Client: My target is a DUF2188 domain-containing protein from Sphingobium, possibly just one domain of it, and my binder is a nanobody.

Target: MPLPHARYIVLEHEGVWKINLDNRYYGPFATREAAVQNATDTARKASGAGYPASVLLMRGTAFETLWTSVPPDGA

Starting nanobody: EVQLVESGGGLVQPGGSLTLSCAASGFTFSRYHMAWYRQAPGKKRELVAFIFNDDSIFYMDSVKGRFTISRDNAKNSVYLQMNSLRAEDTAVYYCAAGILSSSRYSWGQGTLVTVSS

Modelled complex:
């Protein structure tokens, strides 16, 4: 079975920056940049452990890929 | 050409349940992420639930535990099971399809859900 894709979603939740992974929230973070840095560091570790991993920013009503260890879907 | 057709909207009482369906065509369905969005009168469109092409799921906190998104790649369809409906869930619900390397999504025409006693 393929390993699950770990998607770290950076978003504002309850007025503060947080990271969502598998529908669980982590944080808070003082800034978007701090949340993105933490998510990216964590995603790189997950990738080193063999998981496909990505960092997404929830921008308005859409996700923007900020980092990924696998090609974006639809390529 | 991408086509998305929503159905299943209607009038329901608070606490009730409703299932929305979205039939998709014009793309390789299993390669696309799918989502439900909603727009209440006078408000911006908001994400409700997002299902990735590998079936992993993201829910907005306001619907988590009450709504379930699912997809059936054999039927090129995505569903939204809505339970424990509240008045604030009243909105036009839109099916969306996209890829994360682009901010461009394809949208359906929407289906109206009204939650009222």
């Amino acid at each position: 079975m393929p390993l699950p894709h770990a998607r770290y979603i950076v978003l504002e939740h309850e007025g503060v920056w947080k990271i969502n992974l598998d529908n669980r929230y982590y944080g808070p973070f003082a800034t978007r940049e701090a949340a993105v840095q933490n998510a990216t560091d964590t995603a790189r570790k997950a990738s080193g452990a063999g998981y496909p991993a990505s960092v997404l920013l929830m921008r308005g009503t859409a996700f923007e890929t900020l980092w990924t260890s696998v090609p974006p879907d639809g390529a | 050409e991408v086509q998305l057709v929503e159905s299943g909207g209607g009038l329901v009482q608070p606490g009730g349940s409703l299932t929305l369906s979205c039939a998709a065509s014009g793309f390789t369905f299993s390669r696309y992420h799918m989502a439900w969005y909603r727009q209440a009168p006078g408000k911006k469109r908001e994400l409700v639930a997002f299902i990735f092409n590998d079936d992993s799921i993201f829910y907005m906190d306001s619907v988590k535990g009450r709504f379930t998104i699912s997809r059936d790649n054999a039927k090129n369809s995505v569903y939204l099971q809505m339970n424990s409906l509240r008045a604030e869930d009243t909105a036009v619900y839109y099916c969306a399809a996209g890829i994360l390397s682009s901010s461009r999504y394809s949208w359906g025409q929407g289906t109206l859900v009204t939650v009222s006693s």

What is the site like?

Consultant: Its strands present hydrophobic Ile9, Leu11, Leu56, Met58 and Phe63 along with charged Arg7, and its loops add Asn23 and Asp73. Numbering is sequential along each chain, not by an antibody scheme. All structures and shifts in binding here are computed, with no measurement to confirm them.

Client: What happens with p.Asp54Gln, p.Ile57Leu and p.Ile99Asn together in the nanobody?

Consultant: That design ranks far worse than the start, our reference. In the reference, CDR2's Asp54 forms a salt bridge with target Arg7, Ile57's backbone hydrogen-bonds to target Asn23, and CDR3's Ile99 rests against target Asp73 and Gly74. The variant has no reliable pose, and no single change can be blamed.

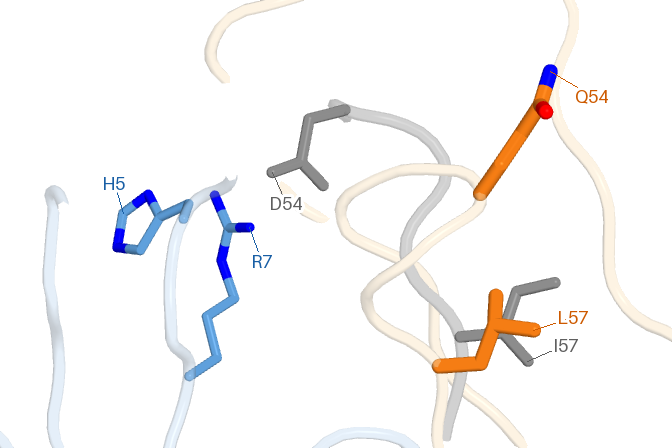
Changes p.Ile57Leu and p.Asp54Gln with target His5 and Arg7, showing old side chains in gray, new ones in orange and target residues in blue. These views use one predicted model apiece and draw its polar contacts as dashes; the text goes by what most predictions agree on, which may be fewer bonds.

Client: And p.Asn53Ser?

Consultant: Computed binding stays about level. CDR2's Asn53 hydrogen-bonds to target Asp73, whereas serine finds no steady partner, and binder Phe52 gains contact with target Phe63. The bond seems dispensable, but the reference stays.

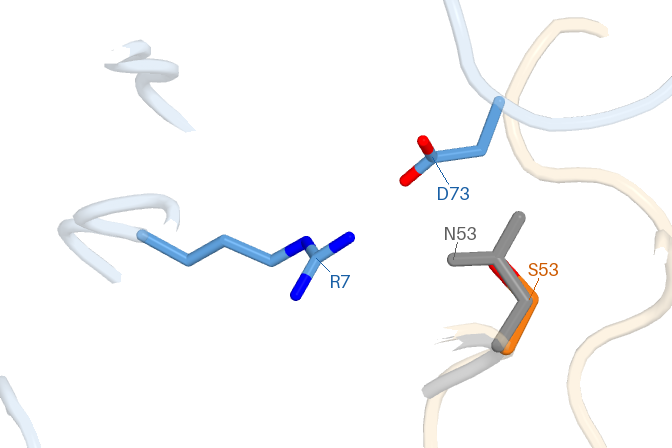
Change p.Asn53Ser with target Arg7 and Asp73.

Client: What about p.Phe58Arg?

Consultant: It is predicted to bind worse. Phe58, in CDR2, lies across target Ile9, Leu11, Asn20 and Phe63. The arginine design cannot be placed with confidence; this largely hydrophobic patch probably suits a ring better than a charge.

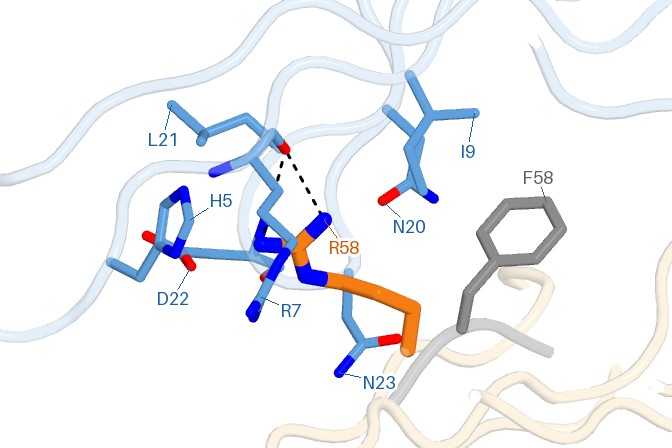
Change p.Phe58Arg with target residues including Arg7, Ile9 and Asn20.

Client: How does p.Asp54Ser fare?

Consultant: It is less likely to bind, by the model. Its pose is uncertain, but neutral serine cannot keep the salt bridge to target Arg7, which suggests that the charge pair matters.

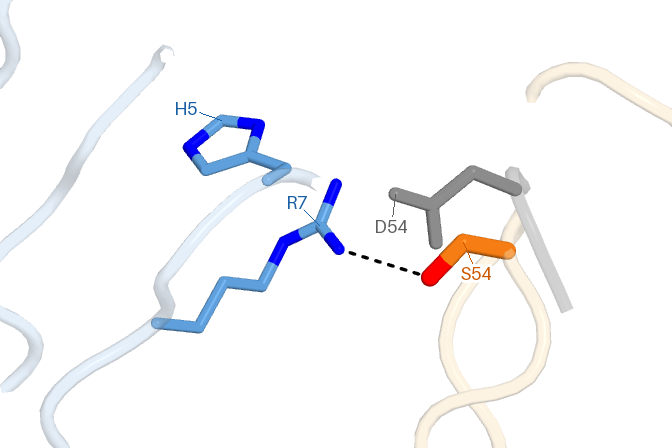
Change p.Asp54Ser with target His5 and Arg7.

Client: And p.Ser56Gln?

Consultant: This ranks better and becomes the reference. Ser56, in CDR2, hydrogen-bonds to target Arg7. Glutamine keeps that bond and adds one to the backbone of target His5, so its longer reach plausibly explains the gain.

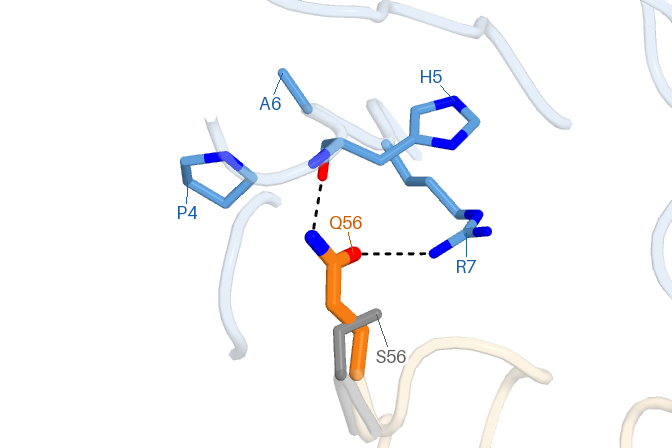
Change p.Ser56Gln with target Pro4, His5, Ala6 and Arg7.

Client: What does p.Asn53Ser do with Gln56 in place?

Consultant: The rank is essentially unchanged, so it is not kept. Here Asn53 only grazes target Arg7 and Asp73. Serine hydrogen-bonds to that aspartate, and binder Ile99 gains contact with target Gly74, without evident benefit.

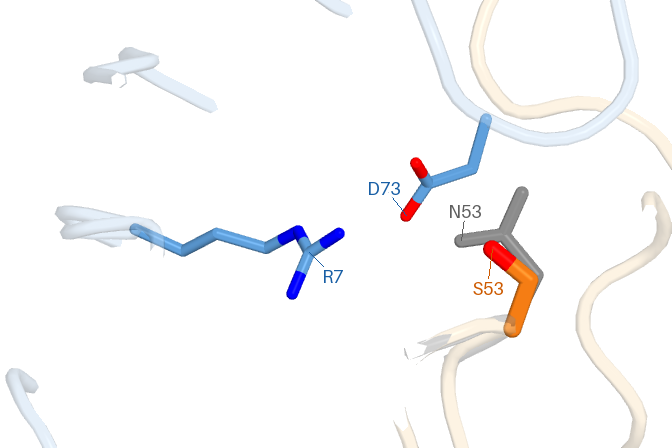
Change p.Asn53Ser beside target Arg7 and Asp73.

Client: And p.Asn53Ile?

Consultant: It is predicted to bind about equally, and the reference stands. Isoleucine merely brushes target Asp73, and the asparagine it replaces apparently has little contact to lose.

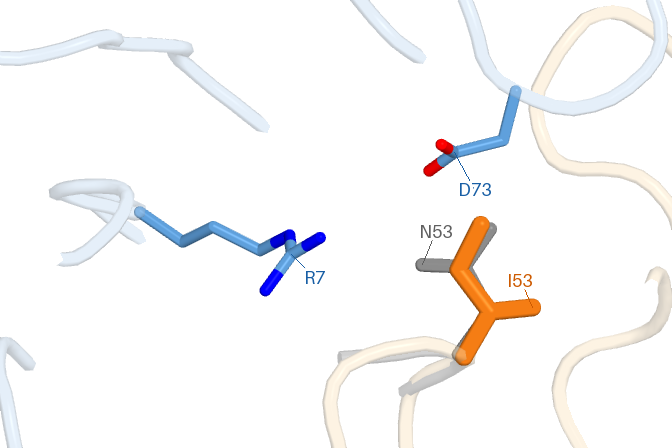
Change p.Asn53Ile with target Arg7 and Asp73.

Client: What about p.Ile57Gln?

Consultant: Computed binding hardly moves, so Ile57 stays. Either residue bonds to target Asn23 through its backbone, which may be why the side chain matters little. Binder Phe58 loses contact with target Met58 at no apparent cost.

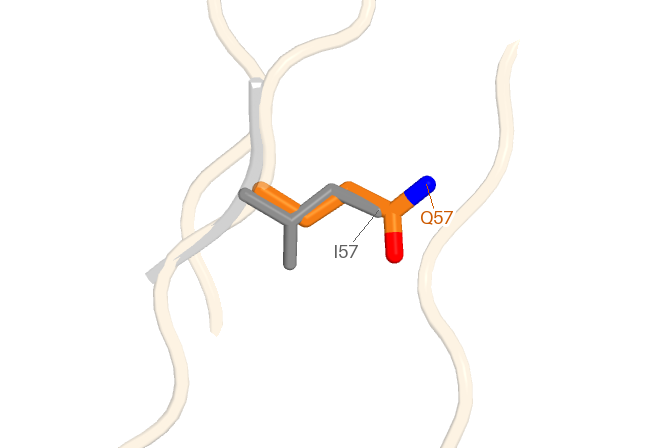
Change p.Ile57Gln, with no target residue near enough to draw.

Client: How about p.Phe52Asp?

Consultant: It is predicted to destabilize the complex greatly. Phe52, in CDR2, sits against target Arg7, Leu56 and Phe63. Aspartate might seem a partner for that arginine, but no dependable pose emerges; losing the ring and placing a charge by hydrophobic residues is probably too costly.

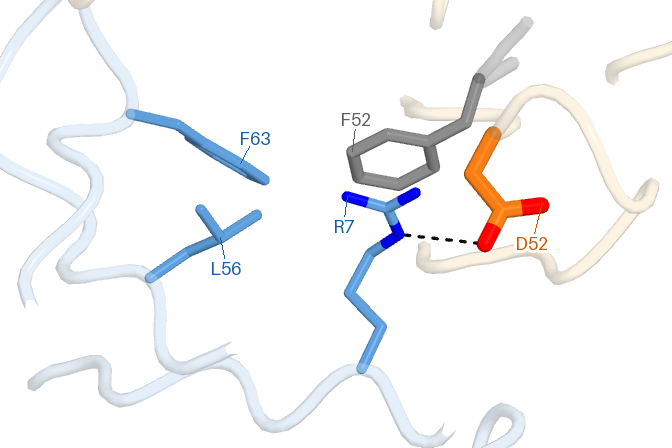
Change p.Phe52Asp with target Arg7, Leu56 and Phe63.

Client: And p.Phe52Leu, p.Phe58Trp and p.Ile99Val together?

Consultant: Computed binding goes down sharply, with no trustworthy pose. Both binder phenylalanines cover the target's hydrophobic strands, while Ile99 only skims target Asp73. Staying hydrophobic is apparently not enough, and shape may matter, though the changes cannot be separated.

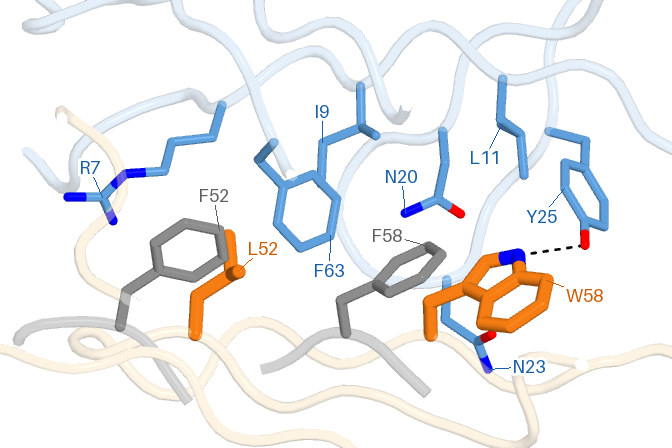
Changes p.Phe58Trp and p.Phe52Leu with target residues including Ile9, Leu11 and Phe63.

Client: What of p.Phe52Met, p.Gln56Trp and p.Leu100Trp?

Consultant: That design is far less likely to bind, by the model. It replaces Gln56, which bonds to target His5 and Arg7, along with Phe52 and CDR3's Leu100, which both touch target Leu56 and Phe63. The tryptophans might crowd the interface, but without a credible pose that is a guess.

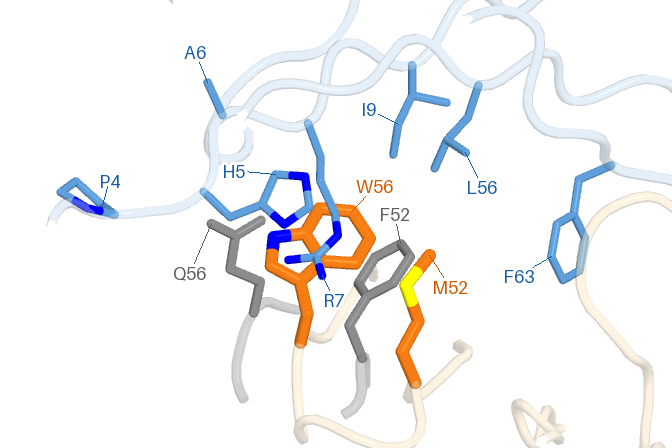
Changes p.Gln56Trp and p.Phe52Met with target residues including His5, Arg7, Leu56 and Phe63.

Client: And p.Phe50Ile, p.Asp54His and p.Gln56Tyr?

Consultant: This ranks far worse. It puts at risk binder Phe50's contact with target Phe63, the salt bridge to target Arg7 and binder Gln56's hydrogen bonds. The new contacts are unresolved, as is each change's share of the loss.

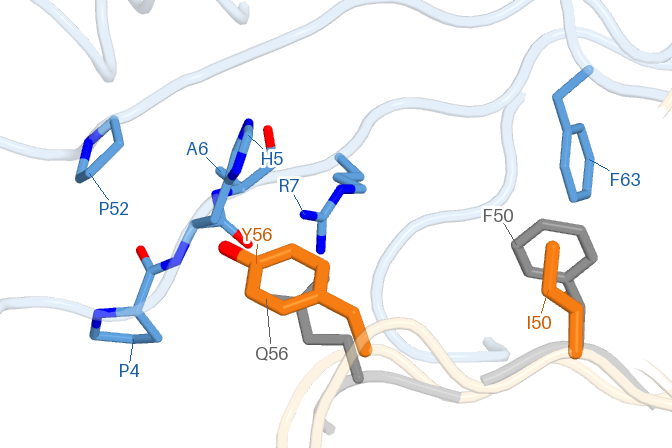
Changes p.Gln56Tyr and p.Phe50Ile laid onto the reference pose, with target residues including His5, Arg7 and Phe63.

Client: What about p.Phe50Val, p.Phe52Tyr and p.Asp54Met?

Consultant: It is predicted to bind much worse, so the Gln56 design remains the reference. Both replaced rings normally meet target Phe63, and methionine cannot pair with the charge of target Arg7. No pose is convincing, and any of the changes could contribute.

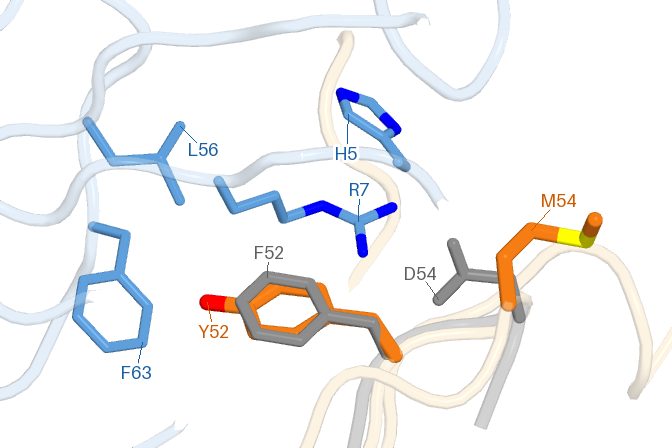
Changes p.Phe52Tyr and p.Asp54Met laid onto the reference pose, with target His5, Arg7, Leu56 and Phe63.

Client: And p.His33Ala?

Consultant: Computed binding goes up, making this the reference. In CDR1, histidine's hydrogen bond to target Asp73 gives way to simple packing. Binder Arg31 gains a backbone-to-backbone bond with target Gly74, binder Tyr32 settles against that glycine, and binder Phe52 reaches Asp73. Binder Asp61 and Leu100 lose packing against target His13 and Leu56, respectively. The smaller side chain probably lets the target's tail come closer.

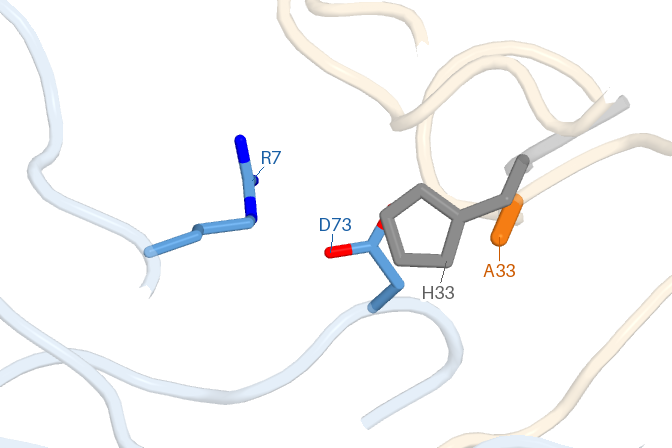
Change p.His33Ala with target Arg7 and Asp73.

Client: How does p.Phe58Met do?

Consultant: It ranks far worse and is dropped. Methionine keeps contact with target Ile9, Asn20 and Phe63 but misses Leu11. Binder Phe52, Tyr59 and Met60 gain contacts with target Ile9, Tyr25 and Leu11, respectively, while binder Tyr32, Ala33 and Phe52 lose theirs at target Asp73 and Gly74. The rigid ring may help seat the whole nanobody.

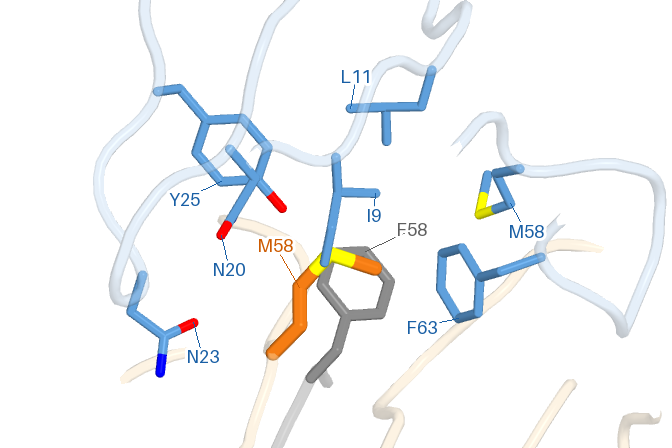
Change p.Phe58Met with target residues including Ile9, Leu11, Asn20 and Phe63.

Client: And p.Asn53Ser, p.Ile99Arg and p.Ser101Ala?

Consultant: Together they are predicted to stabilize the complex, and all are kept. Ser53 retains the hydrogen bonds that Asn53 now makes with target Asp73, though it and binder Phe52 no longer pack there. Before and after, binder position 99 only grazes target Asp73 and Gly74, as position 101 does target Thr65, Pro72 and Asp73. These contacts do not explain the gain, and no one change can take credit.

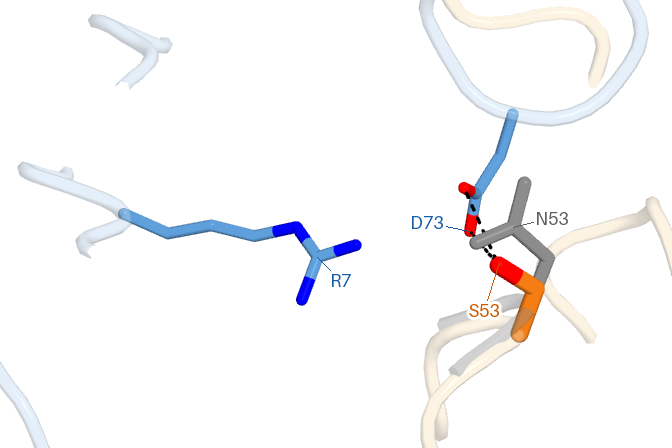
Change p.Asn53Ser shown with target Arg7 and Asp73.

Client: Which design is best overall?

Consultant: That one, carrying p.His33Ala, p.Asn53Ser, p.Ser56Gln, p.Ile99Arg and p.Ser101Ala. It ranks far better than the start, and its interface is predicted with confidence.

Its sequence: EVQLVESGGGLVQPGGSLTLSCAASGFTFSRYAMAWYRQAPGKKRELVAFIFSDDQIFYMDSVKGRFTISRDNAKNSVYLQMNSLRAEDTAVYYCAAGRLASSRYSWGQGTLVTVSS

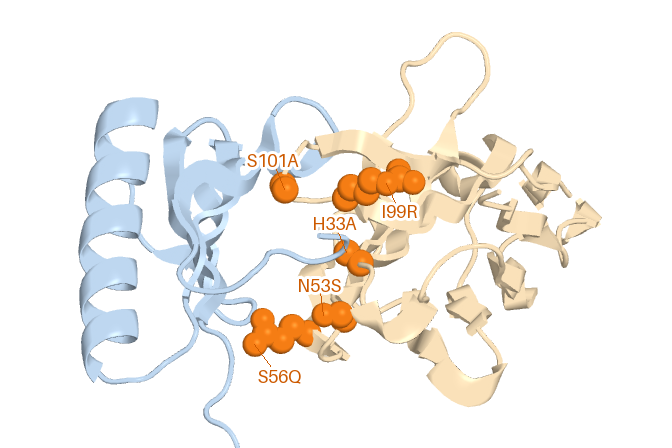
The final complex, with the target pale blue, the binder pale orange and side chains that differ from the start as orange spheres.

Client: So what does this target want from a binder?

Consultant: The predictions favor an aromatic CDR2 over the target's hydrophobic strands, with phenylalanine at 52 and 58. Binder Phe50 joins them at target Phe63, though it is never changed alone. Around target Arg7, they favor binder Asp54 for its charge and Gln56 for hydrogen bonds that extend to target His5. A small residue at binder position 33 seems to accommodate target Asp73 and Gly74, while the backbone of binder Leu100 bonds to target Thr65 and Asp73.

Binder positions 53 and 57 tolerate the single changes tried. The predictions argue against neutralizing Asp54, putting a charge at 52 or 58, trading the ring at 58 for a flexible chain, or replacing several of these central residues at once.